Reshaping a nanobody against a Lactobacillus gasseri toxin

The surface this binder covers is a largely hydrophobic patch where a helix lies beside an exposed beta strand. It belongs to a type II toxin-antitoxin system RelE/ParE family toxin from Lactobacillus gasseri, and the binder is a 125-residue nanobody. Every structure and binding effect described here is computed rather than measured.

Target sequence: MSYLKKNCKKIIDRLDEFSAASNLSEIPSDPPPRCHPLTGNLNNKFAVDVSGNYRMIFEGYDKNDKLSIKKSEIVTIQIVAIDDYH

Starting nanobody: QVQLVESGGGLVQAGGSLRLACIASGRTFSDLSMAWFRQAPGKEREFVAAISATGGTPYYGESVKGRFTISRDNAKNTVYLQMNRLKPEDTAVYFCAADRGGNIINKYPELWDFWGQGTQVTVSS

In silico complex, binder last:
């Protein structure tokens, strides 16, 4: 059974939080959801916790459809992965 | 809550073009993220393209990037998929999908709330 089917409610809760926000700065960096930038080979991406060891990884885009790393500019997100972050 | 009706499918020769349309009703279209998925026989549903409501930000699956263009017309409550340089492997039922999170796009079918019934696209050699 896929992770998405098993954990759909928690994923939907995170999506509802994003949908209600005007920009990414409204999503708390404190747990939960612990919205934070990633580093290394995932620089320019963000993550939020979903459940247990799983996270949602995404990119942010400003109102001009350009990739942004500034939370206050980010009005659209693209979910890149929902994965286990061992 | 949202009804989605696809049109524009059909038979086309390889190298040809088609434009799919999907008309949405039942909820304010300008608040919805919109997507296209496709499913060939015996395969899982594959992400094709998505477009956000908030910025009109488009995203494409790797197999269609550069050949397909997603666009939206909020005045007509319609999302389009322009398909160019079609290949036999593009043959599938194409589904329109929508989600109330207009600032969110993604490739996961499980995360899209509303679905059309699909339109068949067949690309012959």
């Amino acid at each position: 059974m896929s992770y998405l089917k098993k954990n759909c409610k928690k994923i939907i809760d995170r999506l509802d939080e994003f949908s209600a926000a005007s920009n990414l700065s409204e999503i708390p960096s404190d747990p939960p959801p612990r919205c934070h930038p990633l580093t290394g080979n995932l620089n320019n991406k963000f993550a939020v916790d979903v459940s247990g060891n799983y996270r949602m990884i995404f990119e942010g885009y400003d109102k001009n459809d350009k990739l942004s790393i500034k939370k206050s500019e980010i009005v659209t997100i693209q979910i890149v992965a929902i994965d286990d972050y061992h | 809550q949202v009804q989605l009706v696809e049109s524009g499918g059909g038979l086309v020769q390889a190298g040809g073009s088609l434009r799919l349309a999907c008309i949405a009703s039942g909820r304010t279209f300008s608040d919805l993220s919109m997507a296209w998925f496709r499913q060939a026989p015996g395969k899982e549903r594959e992400f094709v393209a998505a477009i956000s409501a908030t910025g009109g930000t488009p995203y494409y699956g790797e197999s269609v990037k550069g050949r397909f263009t997603i666009s939206r017309d909020n005045a007509k409550n319609t999302v389009y998929l322009q398909m160019n340089r079609l290949k036999p492997e593009d043959t599938a039922v194409y589904f329109c999908a929508a989600d109330r999170g207009g600032n969110i796009i993604n490739k996961y079918p499980e995360l899209w709330d509303f679905w059309g019934q699909g339109t068949q696209v067949t690309v012959s050699s």

Numbering runs sequentially along each chain, without an antibody scheme. The binder's CDR3 loop pairs its backbone with target strand residues I77 and I79 and lays side chains against the helix, where binder R100 forms a salt bridge with target D16. CDR2 sits near target Y61, D65, T76 and Q78. Each round compares a swap in the binder with the reference, the best design so far, beginning with the starting nanobody.

Is the nanobody a worse binder after I104Q than the reference is?

Prediction: No, it binds about the same. In CDR3, I104 nestles among target L15, F18, I77 and I79, where helix meets strand. Glutamine keeps L15 and I77 but lets go of the others. Its methylene groups may partly substitute for isoleucine in this greasy spot. The reference keeps I104.

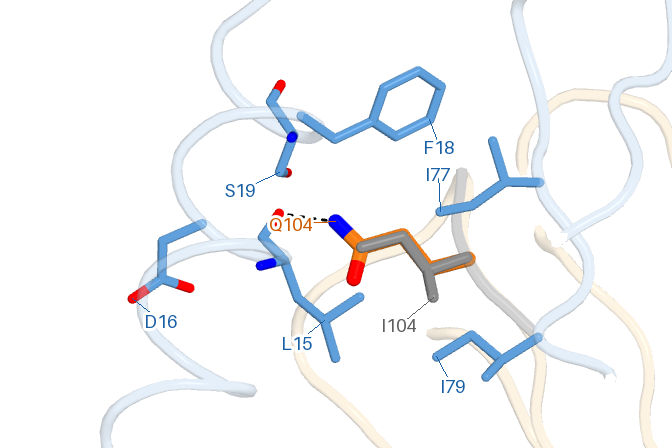
I104Q beside target L15, F18, I77 and I79, with the old side chain gray, the new one orange and target residues blue. These views use one predicted model apiece and draw its polar contacts as dashes; a bond that most other predictions lack is treated as absent in the text.

Suppose someone swaps in K107W. Is that an upgrade for binding?

Prediction: No, a downgrade. K107 in CDR3 only grazes target V80, while tryptophan rests against it. Elsewhere, binder N103 shifts toward target V75 and T76, and binder T57 loses both target Y61 and its hydrogen bond to D65. The bulky ring may gain its local contact at CDR2's expense, and the swap is dropped.

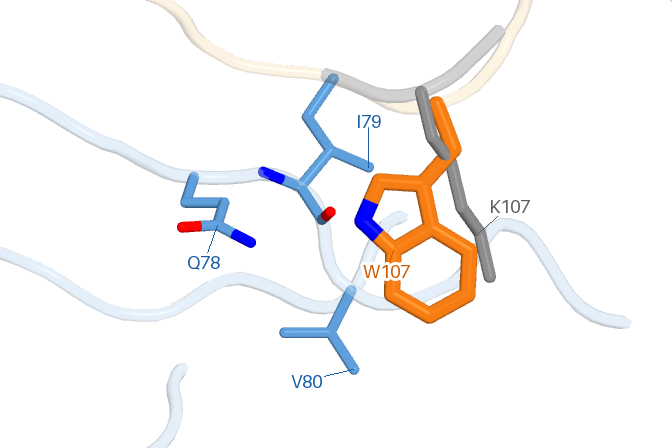
K107W with target Q78, I79 and V80.

Would the Y59F variant bind the target less well than the reference?

Prediction: No, about as well. This CDR2 ring leans on target Q78 with or without its hydroxyl, which suggests the hydroxyl contributes little. Binder T57 loses touch with target Y61 at no evident cost. Y59 stays for the next round.

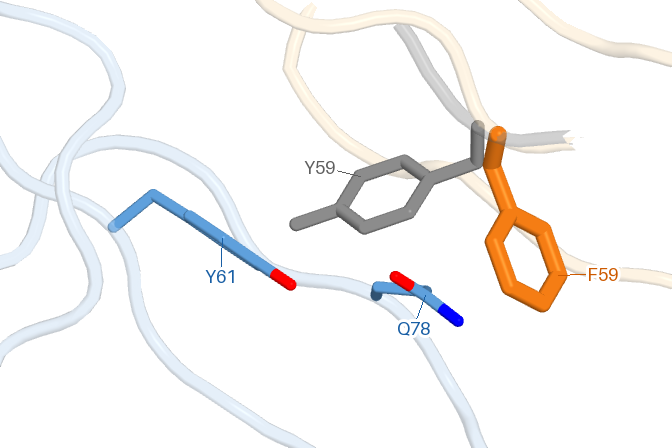
Y59F with target Y61 and Q78.

Does G55F impair binding to the target?

Prediction: Yes, binding is severely impaired. G55 in CDR2 just skims target D65 and T76. Phenylalanine reaches target K63 and V75, while binder N103 loses its hydrogen bond to the backbone of target F18. The loop may need glycine's small size or its unusual backbone freedom, so new contacts could come with strain. The swap is discarded.

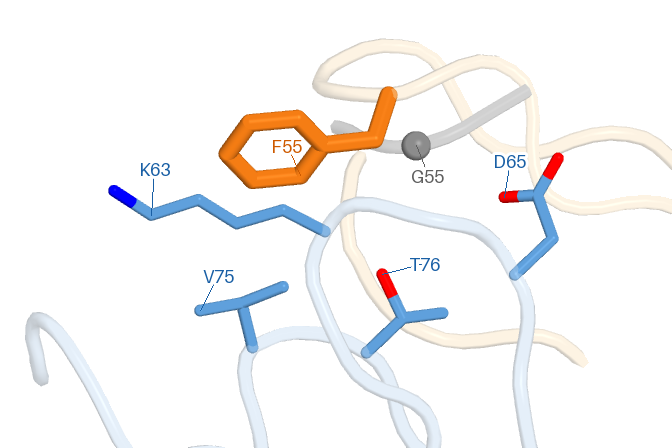
G55F with target K63, D65, V75 and T76.

What does G55D do to affinity for the target?

Prediction: It lowers it sharply. The variant cannot be placed reliably on the target, so its contacts are unknown. Aspartate could be repelled by nearby target D65, but since neutral phenylalanine also fares badly, losing glycine is the simpler explanation. G55 stays.

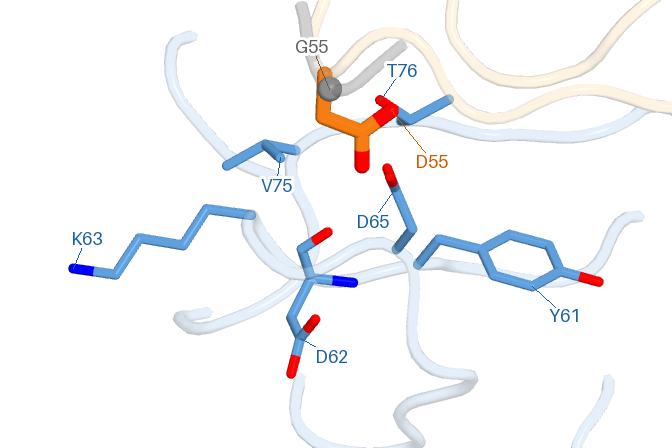
G55D laid onto the reference pose, with target D62, K63, D65 and T76.

Does K107P turn this into a better or a worse binder?

Prediction: A better binder. Where lysine only brushes target V80, proline settles against target I79. Binder N103 also moves its hydrogen bond from the backbone of target F18 to that of V75. Unlike tryptophan, proline is compact and restricts the backbone, so it may hold CDR3 in a shape that suits the strand. This variant becomes the reference.

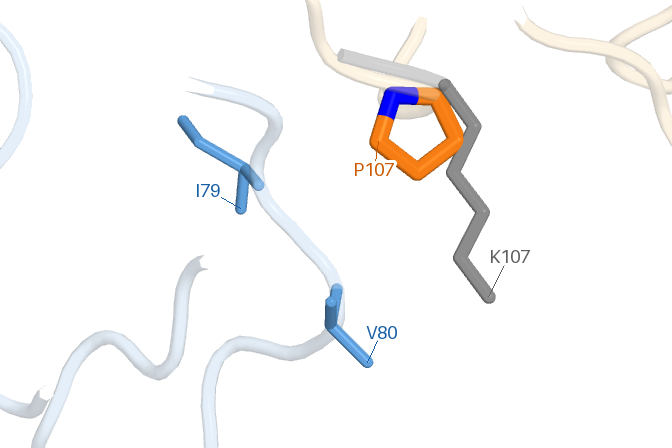
K107P with target I79 and V80.

Is the nanobody a worse binder after I105Y than this new reference is?

Prediction: Yes, it binds far worse. I105 in CDR3 hydrogen bonds through its backbone to target I77 and I79, and its side chain lies against Q78. Tyrosine keeps all this and adds target T76, but binder P107 loses I79. The large ring may nudge the loop out of place, though the contacts hardly explain so large a drop. The swap is set aside.

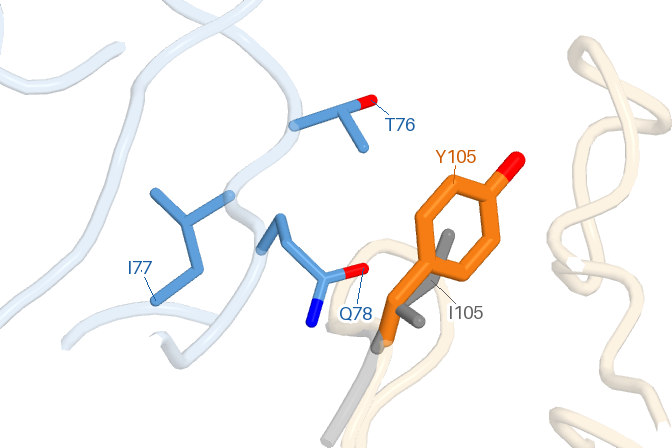
I105Y with target T76, I77 and Q78.

Suppose G101P goes in. Is that an upgrade for binding?

Prediction: No, a downgrade. G101 in CDR3 scarcely meets S19 on the target helix. Proline makes firmer contact there, and binder N103 gains target T76, so the contacts do not explain the decline. Proline's constrained backbone may fit this part of the loop poorly. It is not kept.

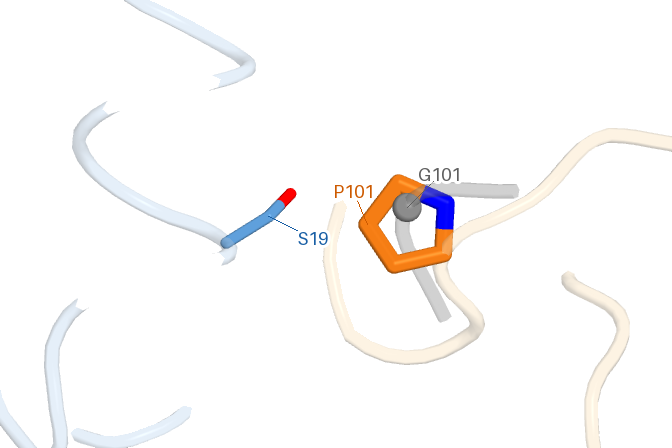
G101P with target S19.

Would the I105N variant bind less well than the reference?

Prediction: Yes, far less well. No trustworthy bound arrangement emerges, so we cannot say what becomes of the backbone bonds to target I77 and I79. Isoleucine is hydrophobic and branched at its beta carbon, which favors a strand shape. Asparagine is neither, and tyrosine also lacks that branch. I105 remains.

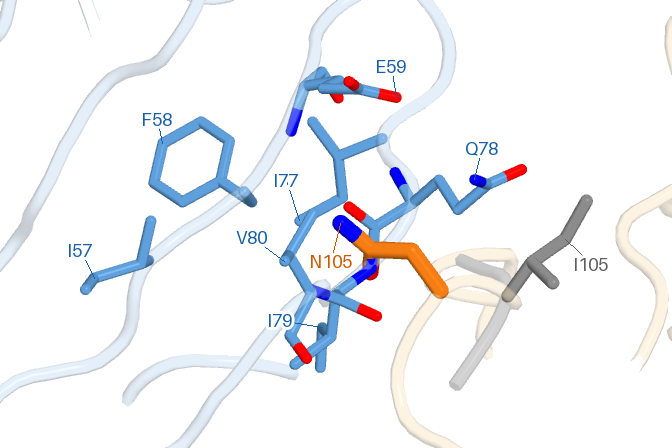
I105N laid onto the reference pose, with target I77, Q78, I79 and V80.

Does L111I impair binding?

Prediction: Yes, binding is impaired. Both leucine and isoleucine at this CDR3 position touch I11 on the target helix, so the contacts offer no explanation. Moving the branch closer to the backbone may spoil the fit even though size and hydrophobicity hardly change. The reference keeps leucine.

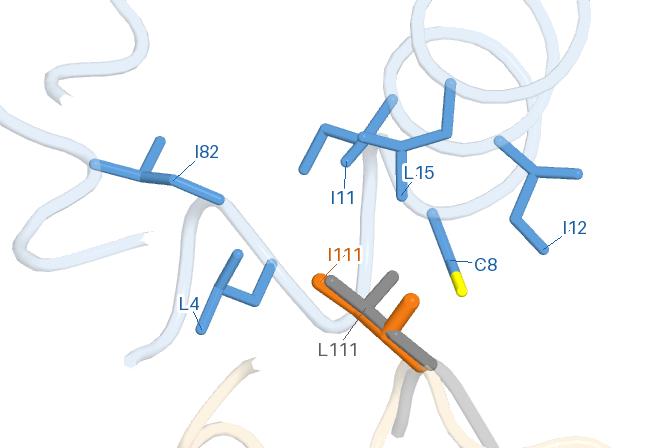
L111I with target L4, C8, I11 and L15.

What does Y59S do to affinity?

Prediction: It raises it. Serine gives up most of the CDR2 ring's contact with target Q78, while binder N103 gains contact with target F18 and T76. Since phenylalanine makes little difference here, removing the ring may be what helps, perhaps by letting CDR3 settle more closely. Y59S joins K107P in the reference.

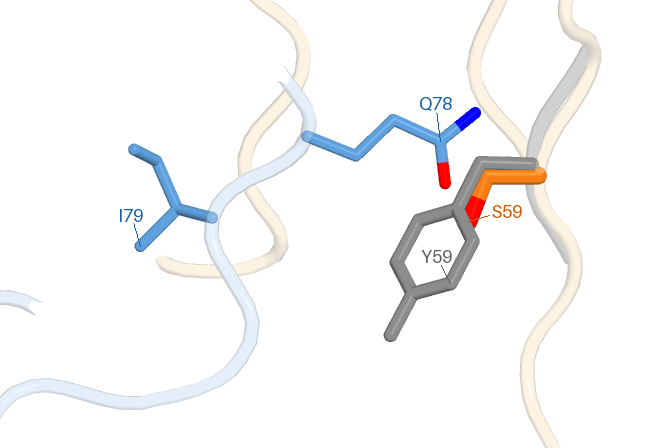
Y59S with target Q78 and I79.

Does I105E make for a better or a worse binder?

Prediction: A much worse binder. The modelling finds no dependable placement for it. Glutamate puts a charge where isoleucine lies against target Q78, at the heart of the strand pairing. Uncharged replacements fare badly too, so losing isoleucine's shape probably matters beyond any cost of the charge. The reference is unchanged.

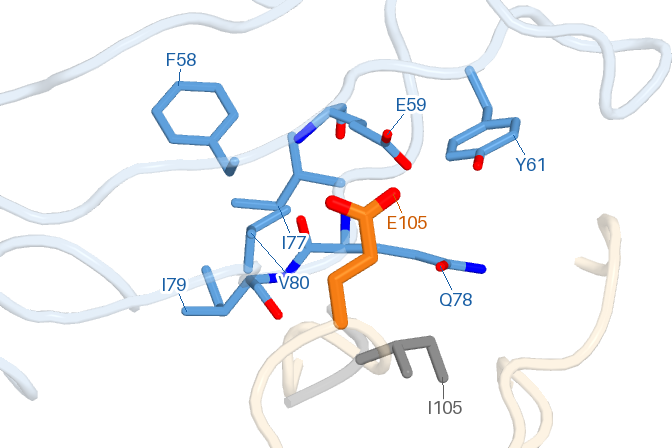
I105E laid onto the reference pose, with target E59, Y61, Q78 and V80.

Is the nanobody a worse binder after N103K than the reference is?

Prediction: Yes, it binds worse. N103 in CDR3 touches target F18 and T76 and hydrogen bonds to the backbone of V75. Lysine keeps F18 and the backbone pairing with I77, but leaves V75 and T76 to bond with the backbones of target F18, S19 and A21. Binder E110 also gains target K5. The short amide's hold on the strand seems worth more than these additions, and N103 is retained.

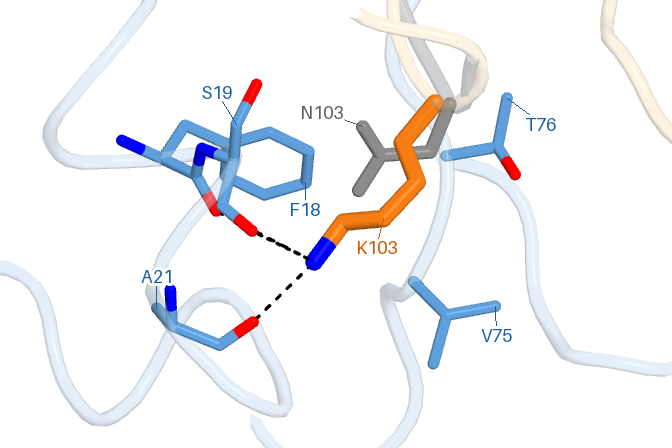
N103K with target F18, S19, A21, V75 and T76.

Suppose someone swaps in Y108W. Is that an upgrade for binding?

Prediction: No, a downgrade. Y108 in CDR3 lies against target L4, I79, A81 and I82, and hydrogen bonds to the backbone of I82. Tryptophan keeps those neighbors and adds V80, but the hydrogen bond disappears and binder P107 comes off I79. A larger ring apparently cannot make up for tyrosine's hydroxyl and fit. Tyrosine stays.

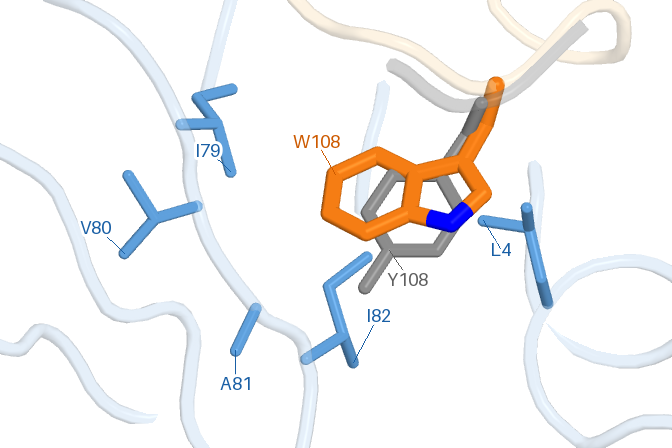
Y108W with target L4, I79, V80, A81 and I82.

Would the G101R variant bind less well than the reference?

Prediction: No, it would bind better. Where glycine only skirts target S19, arginine stretches along L15 and S19 and forms a salt bridge with D16. Binder L111 gains contact with target L15, while binder N103 loses T76. Arginine's hydrocarbon stem and positive tip plausibly suit this greasy but acidic stretch of helix, without proline's backbone constraint. The swap enters the reference.

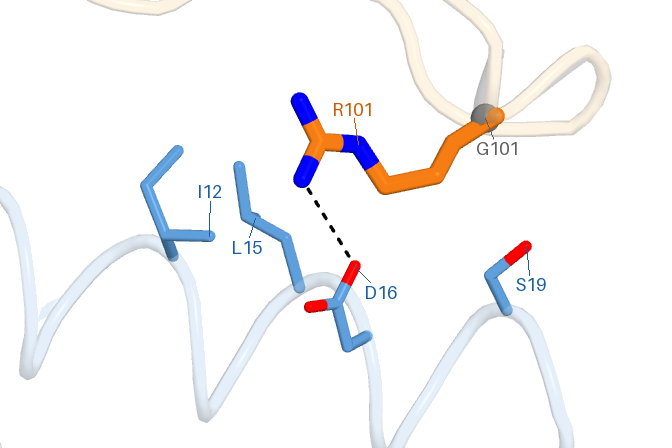
G101R with target I12, L15, D16 and S19.

Does I105P impair binding?

Prediction: Yes, binding is greatly impaired. Proline has no backbone NH to donate, and the hydrogen bond to target I77 vanishes along with the Q78 contact, leaving the bond to I79. Binder T54, N103 and I104 gain contacts with target D65, T76 and S19 respectively, but these apparently cannot offset the broken pairing and the loss of isoleucine. The swap is rejected.

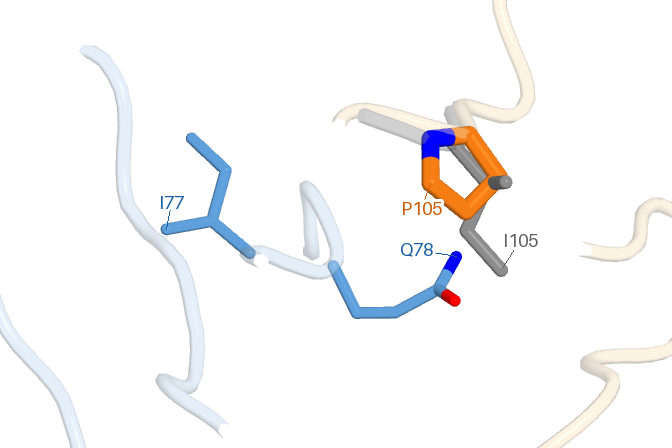
I105P with target I77 and Q78.

The best design overall carries Y59S+G101R+K107P and is predicted to bind far better than the starting nanobody, with a confidently modelled interface.

Final nanobody: QVQLVESGGGLVQAGGSLRLACIASGRTFSDLSMAWFRQAPGKEREFVAAISATGGTPSYGESVKGRFTISRDNAKNTVYLQMNRLKPEDTAVYFCAADRRGNIINPYPELWDFWGQGTQVTVSS

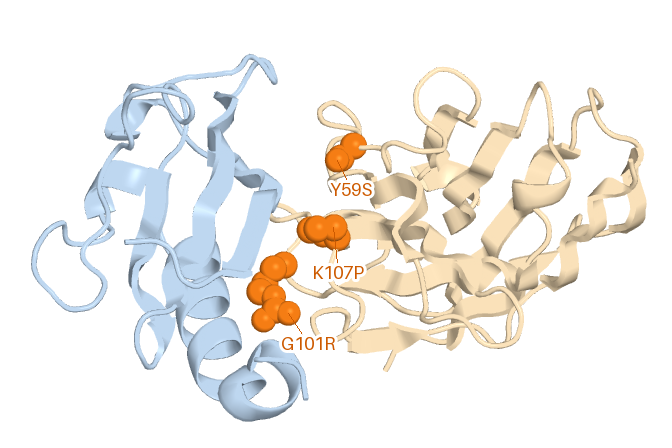
The whole final complex, with the target pale blue, the binder pale orange and the side chains that differ from the start as orange spheres.

So what does this target want from a binder? The predictions favor a CDR3 that pairs with the strand at target I77 and I79. Isoleucine at binder 105 is central, and aromatic, polar, acidic and proline replacements are all best avoided. Around it, they favor a short amide at 103, a compact proline at 107 and a tyrosine at 108 that can bond to the backbone of target I82. Position 104 fills the hydrophobic gap between strand and helix, though it tolerates glutamine.

Along the helix, the favored design has arginines at binder 100 and 101 facing target D16, and leucine at 111 against target I11 and L15. In CDR2, it keeps glycine at 55, threonine at 57 against target Y61 and D65, and a small serine at 59. The predictions argue against tryptophan at 107 or 108, lysine at 103, proline at 101, isoleucine at 111 and phenylalanine or aspartate at 55, even though several of these add contacts.